# Minibinder interface with an Lrp/AsnC family regulator

The target was an Lrp/AsnC family transcriptional regulator from a Rhodospirillaceae bacterium.

Target sequence: MELDAADIKILNHLQGNARASNAEIAETAHLSASQCHRRVKRLEEANIIKGYSAEIDAARVGLDINAFVHVTLGTHEENRVKAFVDAIEPIEEIQECYSVTGDADYILRVSMPNLAEFSNFMMHRLMPLPMVGNVKSYIVMENVRKSSRLPLAHL

Starting binder: GKEELRKELRELLKGMFVPASKRIPGVKNGEKHAEIIFKIIMEMIDKGKYELSKEDKEYFMKIFKANGFSDKYADALDFIQQAILVLVKKHQ

A model of the two together, with the target as the first chain:
């Protein structure tokens, strides 16, 4: 599916305000309300728009720790990758897990209420996993810049 | 302030040594070792030093081994170092 200029305007508008009405989006995209509705629906059905969610301030809901954890898997075991993925899957505090190039095998992003909970997670939930060789934490001290908007200028 | 820092550091160290799910009544070795580490870290912070010395790292490694930590003791030291920096900045 190719995106045209109107599609890009719709995506940019929704990235800024997902609660925008079809009328508001249509004005920005220079479409009728019915055309806008059909295009938004098409973008949703194509999974270009994967969904809508609220952006919540973690600190205001008691999640004071945001951390990245670099994980290197240890001994050469068959299925250690599957074992690791399975072991971390039920842990809701692990919000993101990336397989990466470089010295680490994975980077986790973790949200915790406080350092005591993060300490407990690191020492008693993650480090003891038999397939985990090394971990290194990077606790975020400040969000210098954070944006949920995808840059669409290349389109 | 300093009192909030002390409280938070104690809770952090308690979480390192004795997970809530495995606390056994009458078993206090982890608590004693957590207090030793707490005092060393607070003395360091009181002197305006926020990085662990080689001697303190070696001593903490022995404590971790005595408490049955996984063989990832260097990673545990790295965590403590990061936590000190976070606590100092948060409570300055």

All structures and binding outcomes here were computed, and none was measured experimentally.

## Helices 1 and 4 of the binder

The first mutant, F17Y with P19Y in binder helix 1, was predicted to bind far more weakly than the starting baseline. Y19 lay against target H124 as the proline had, while Y17 lost a faint contact with it. Backbone hydrogen bonds from this helix to target S119 and H124 disappeared, suggesting that it sat differently.

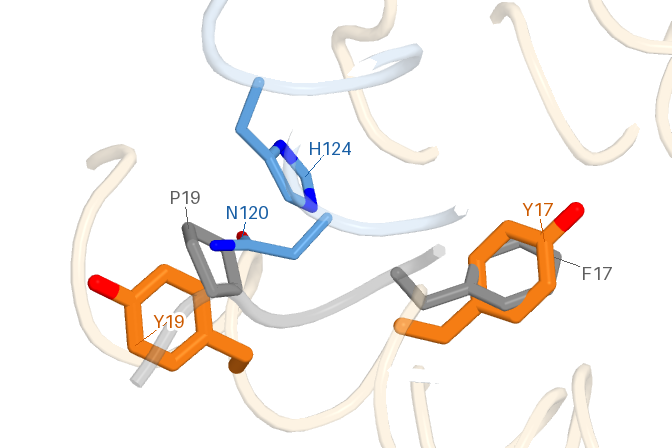
P19Y and F17Y near target N120 and H124, with old side chains gray, new ones orange and target residues blue. The close-ups each come from a single predicted structure, whose polar contacts are dashed; a bond that most other predictions lack is treated as absent in the text.

With E8L and E11I in helix 1 and A76V in helix 4, computed binding went down. The new helix 1 side chains found little to touch. V76 reached target M127 as well as M123, but helix 1 lost its backbone bonds to target S119, so the added grease may have cost a close fit.

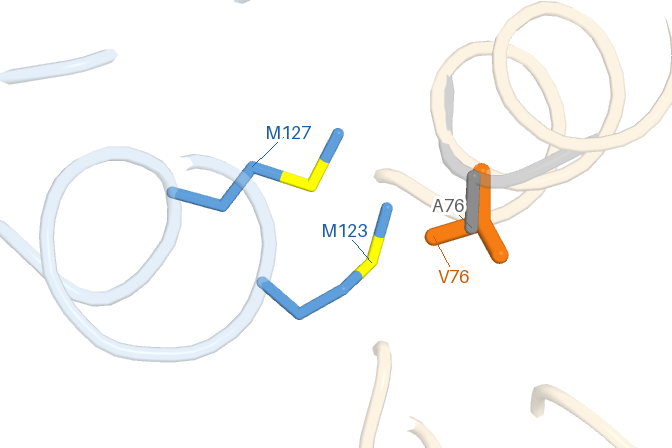
A76V beside target M123 and M127.

M16F, P19Q and D75T together were predicted to be severely damaging. No reliable binding mode emerged, leaving the cause unresolved. Binder M16 and P19 had rested on target M123 and H124, respectively, and D75 had hydrogen-bonded to the backbone of target V135.

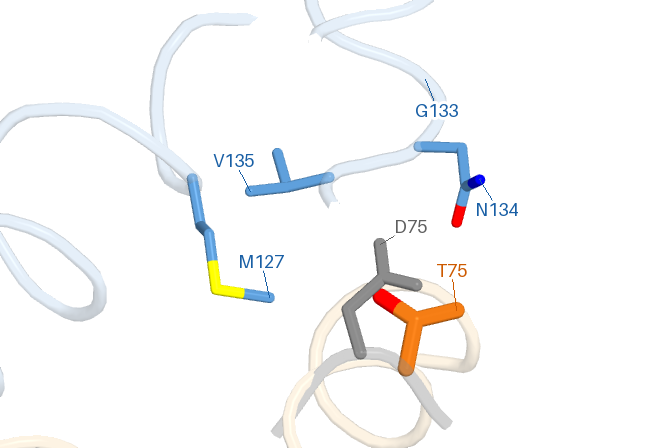
D75T with target M127, N134 and V135.

The modelled interface improved with L12I and D75S. I12 kept its contact with target L115 and added A116. The small, neutral S75 retained the bond to the target V135 backbone and gained one to N134, perhaps fitting that strand better than aspartate. Nearby, binder Y73 settled onto target M123 and M127, and K72 bonded to the target L129 backbone. Both replacements entered the baseline, with their separate contributions unknown.

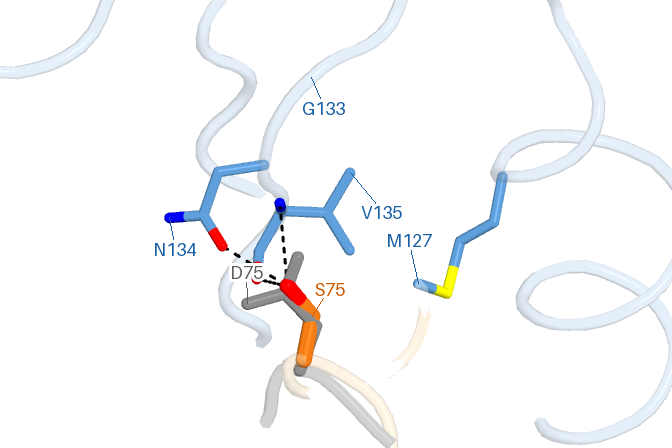
D75S with target M127, N134 and V135.

## The loop before helix 4 and its surroundings

Computed binding fell with A20F, Y73F and L87M. F20 found no stable partner, the loop residue F73 left target M123 and M127, and M87 only grazed target L115, where leucine had packed. Thinner hydrophobic coverage may have contributed.

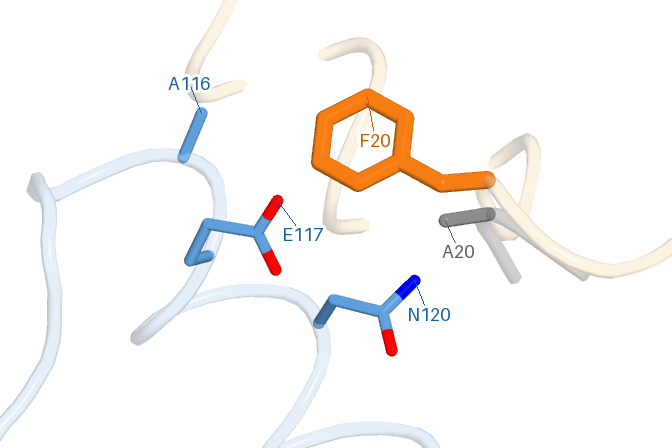
A20F near target A116, E117 and N120.

A20L with Y73K was predicted to be tolerated, without displacing the baseline. K73 gave up the tyrosine's contacts with target M123 and M127, while L20 gained one with target H124. Either these changes offset each other or the tyrosine's packing mattered little.

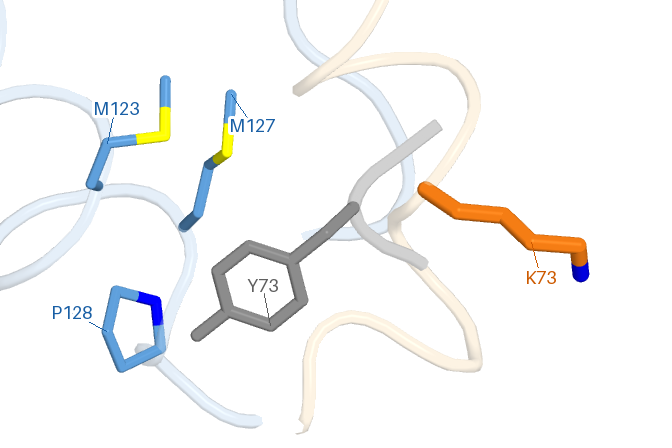
Y73K near target M123, M127 and P128.

The mutant carrying N29D and A76L was predicted to bind more weakly. Binder position 29 stayed clear of the target. L76, like the earlier valine, touched both target M123 and M127, while helix 1 lost backbone bonds to target S119 and H124. Extra bulk here may have propped the partners apart.

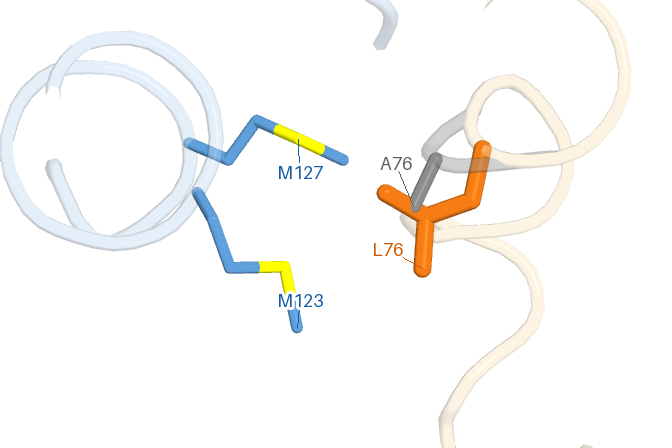
A76L beside target M123 and M127.

The modelled interface deteriorated with H33L, S75E and A76F. Position 33, in binder helix 2, made no lasting contact before or after. E75 still touched target M127 and V135 but lacked serine's hydrogen bonds, plausibly because it was too long. F76 spanned target M123 and M127, and binder I12 again lost its bond to S119.

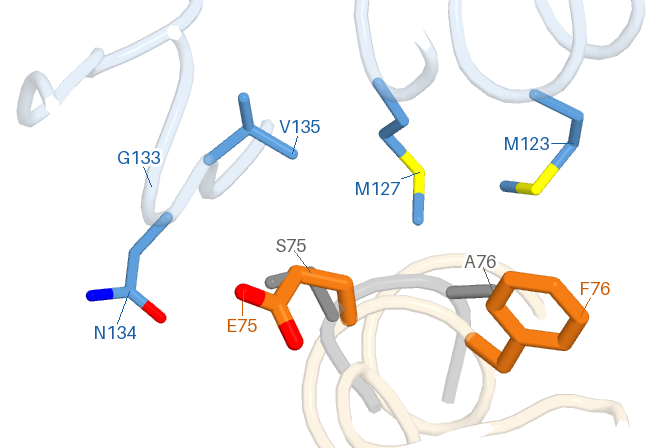
S75E and A76F with target M123, M127, N134 and V135.

Computed binding dropped sharply with G15Q, M16K and K72Y, and the complex could not be modelled with confidence. Binder K72 had bonded to the backbone of target M127, L129 and V132, a job suited to an ammonium group. Removing it, enlarging G15 or placing a charge beside target M123 could each have been responsible.

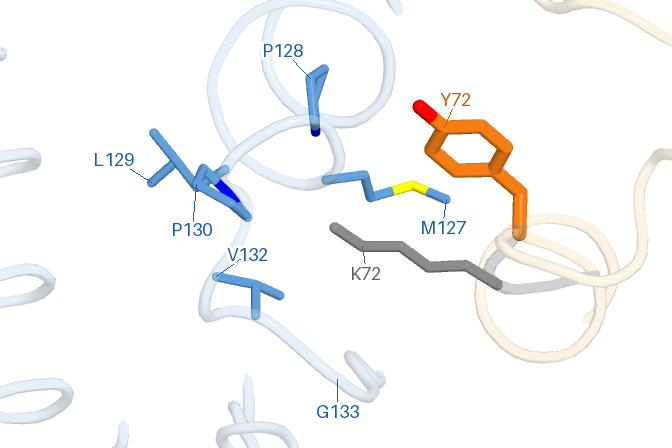
K72Y beside the target loop from M127 to G133.

F69Y and K89W left computed binding essentially unchanged, and neither was kept. Loop residue Y69 stayed on target M123 but left H124. In helix 4, W89 lay against target M141 as lysine had. A new salt bridge between binder D78 and target K136 brought no net benefit.

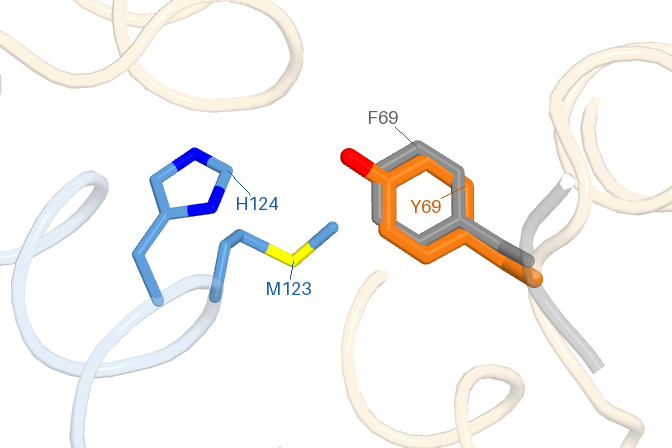
F69Y near target M123 and H124.

F17Y, V18K and Y73L were predicted to be damaging in combination. Y17 and K18 only brushed the target around H124, and L73 lost the packing on target M123 and M127. Since that packing had also vanished in the tolerated Y73K mutant, it did not by itself explain the decline.

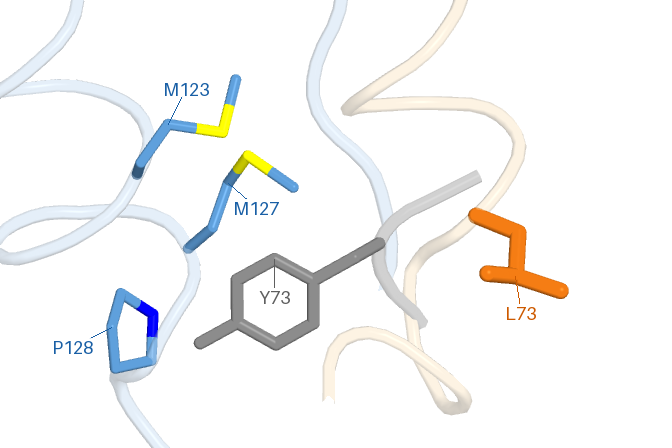
Y73L near target M123, M127 and P128.

## Binder position 12 and target L115

The mutant with I12S, F17Q and A20L was predicted to bind much more weakly. S12 kept target L115 and the backbone bond to S119 but lost A116. Q17 remained peripheral, and L20 made no lasting contact. A small polar residue was probably a poor partner for L115, although binder Y73 and F79 also shed contacts.

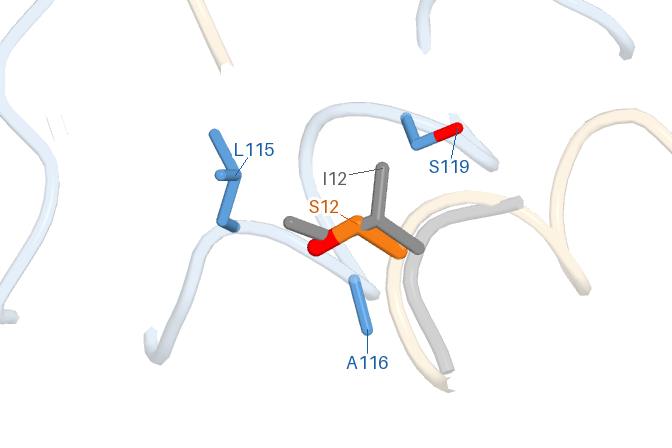
I12S with target L115, A116 and S119.

I12H with K72R caused a large deterioration in the modelled interface. H12 traded target A116 for S119, placing a polar ring beside L115. R72 retained bonds to the target backbone at M127 and L129 but missed V132, and binder Y73 lost its packing. The broad guanidinium group may have fitted this loop less well than lysine's compact tip.

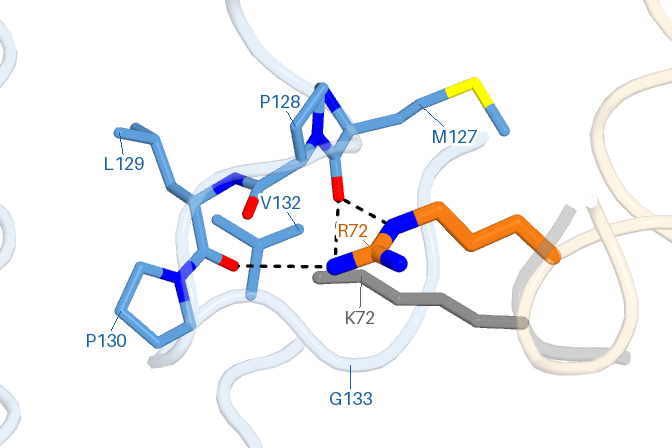
K72R beside target M127, L129 and V132.

## Helix 4 along the target's strand and helix

F64I, D78N and Q82E were predicted to be tolerated, and the baseline stood. In helix 3, I64 lost a slight contact with target M123. In helix 4, previously marginal positions engaged the target strand: N78 packed on K136, both N78 and E82 hydrogen-bonded to S137, and E82 bonded to the I139 backbone. These bonds may only have repaid the cost of displacing water.

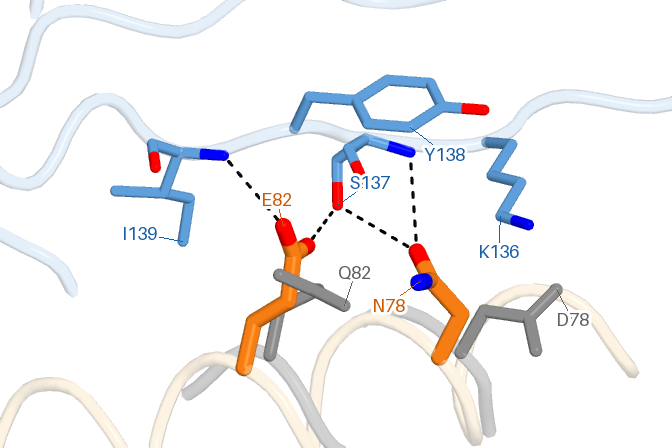
Q82E and D78N along target K136, S137, Y138 and I139.

Computed binding held level with E11Q and F79M, which were not carried forward. Q11 skimmed target A116 as glutamate had. M79 kept target S119 and exchanged F118 and I139 for M122 and M123, suggesting that this hydrophobic patch could accept a flexible chain as well as a ring.

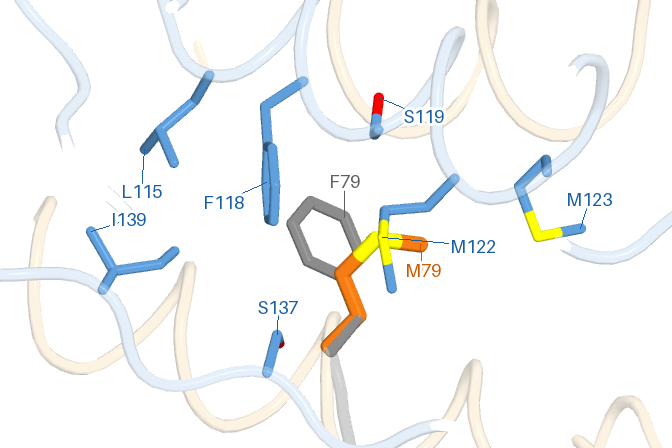
F79M among target F118, S119, M122, M123 and I139.

## Helix 1 against the target helix

The mutant combining G15A, H33L and Y50D was predicted to bind more tightly. A15 kept the backbone bond to target H124 and placed its methyl group on A116, which binder I12 now left. Binder M16, F17 and R23 gained packing on target S119, M123 and H124, respectively. Alanine's helix preference and small size offered a plausible explanation, but L33 and D50, both without stable target contacts, could have helped indirectly. All three joined the baseline.

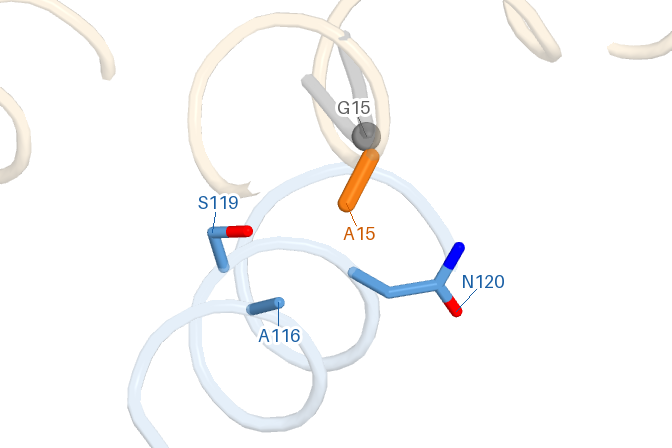
G15A near target A116, S119 and N120.

P19S with A76L was predicted to be highly damaging. S19 replaced proline's packing on target H124 with a hydrogen bond. L76 added target M123 to its M127 contact, while binder S75 lost M127, K72 lost P128, and I12 lost its bond to S119. Crowding at position 76 was again a possible cause.

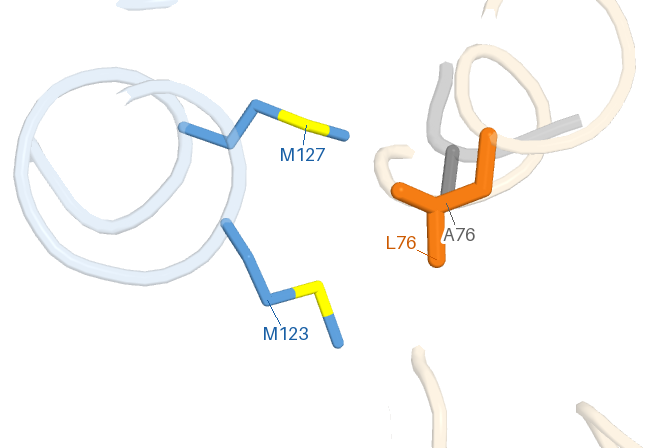
A76L next to target M123 and M127.

Computed binding went down with I12Y, P19Y and Q82M. Y12 touched target L115 and S119, Y19 scarcely met H124, and M82 remained marginal beside S137 and I139. Despite new hydrogen bonds elsewhere, binder F17 and F69 both left target M123, so the larger rings may have shifted helix 1.

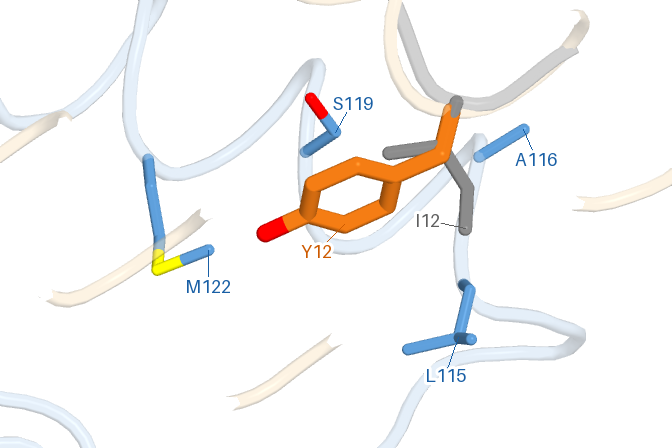
I12Y with target L115, A116, S119 and M122.

## What the predictions favor

The best design carried L12I, G15A, H33L, Y50D and D75S. It had a confidently modelled interface and was predicted to bind far more tightly than the starting binder.

Final binder: GKEELRKELREILKAMFVPASKRIPGVKNGEKLAEIIFKIIMEMIDKGKDELSKEDKEYFMKIFKANGFSDKYASALDFIQQAILVLVKKHQ

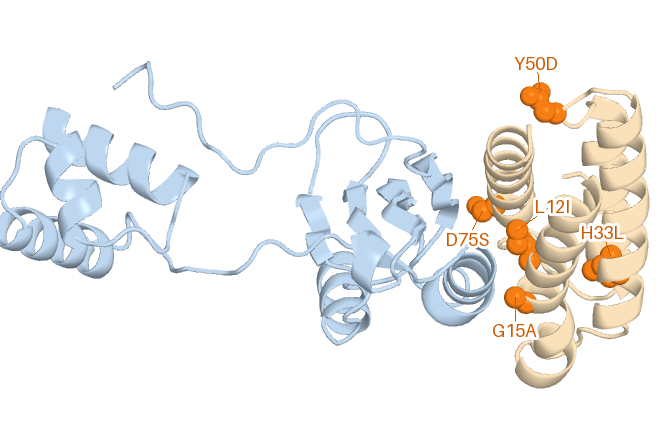
The final complex, with the target pale blue, the binder pale orange and side chains that differ from the start as orange spheres.

The predictions favored close hydrophobic packing along the target helix from L115 to H124. On the binder, this meant an aliphatic residue at 12, with isoleucine in the best design, and alanine at 15, methionine at 16 and proline at 19. Phenylalanine or methionine served at 79, while V86 and L87 covered target L115 and F69 met M123. At the target's loop and strand, the favored partners were lysine at binder position 72, bonding to the backbone, and serine at 75, bonding to N134 and V135.

Mutants that enlarged A76, replaced M16, F17, P19 or K72, or put a polar or aromatic residue at 12 all had lower computed binding, as did those with threonine or glutamate at 75. These replacements always came with others, so they were grounds for caution rather than proven individual faults. Extra polar contacts from binder positions 78 and 82 brought no evident predicted gain. The binder this target favored kept position 76 small and helix 1 closely seated against S119 and H124.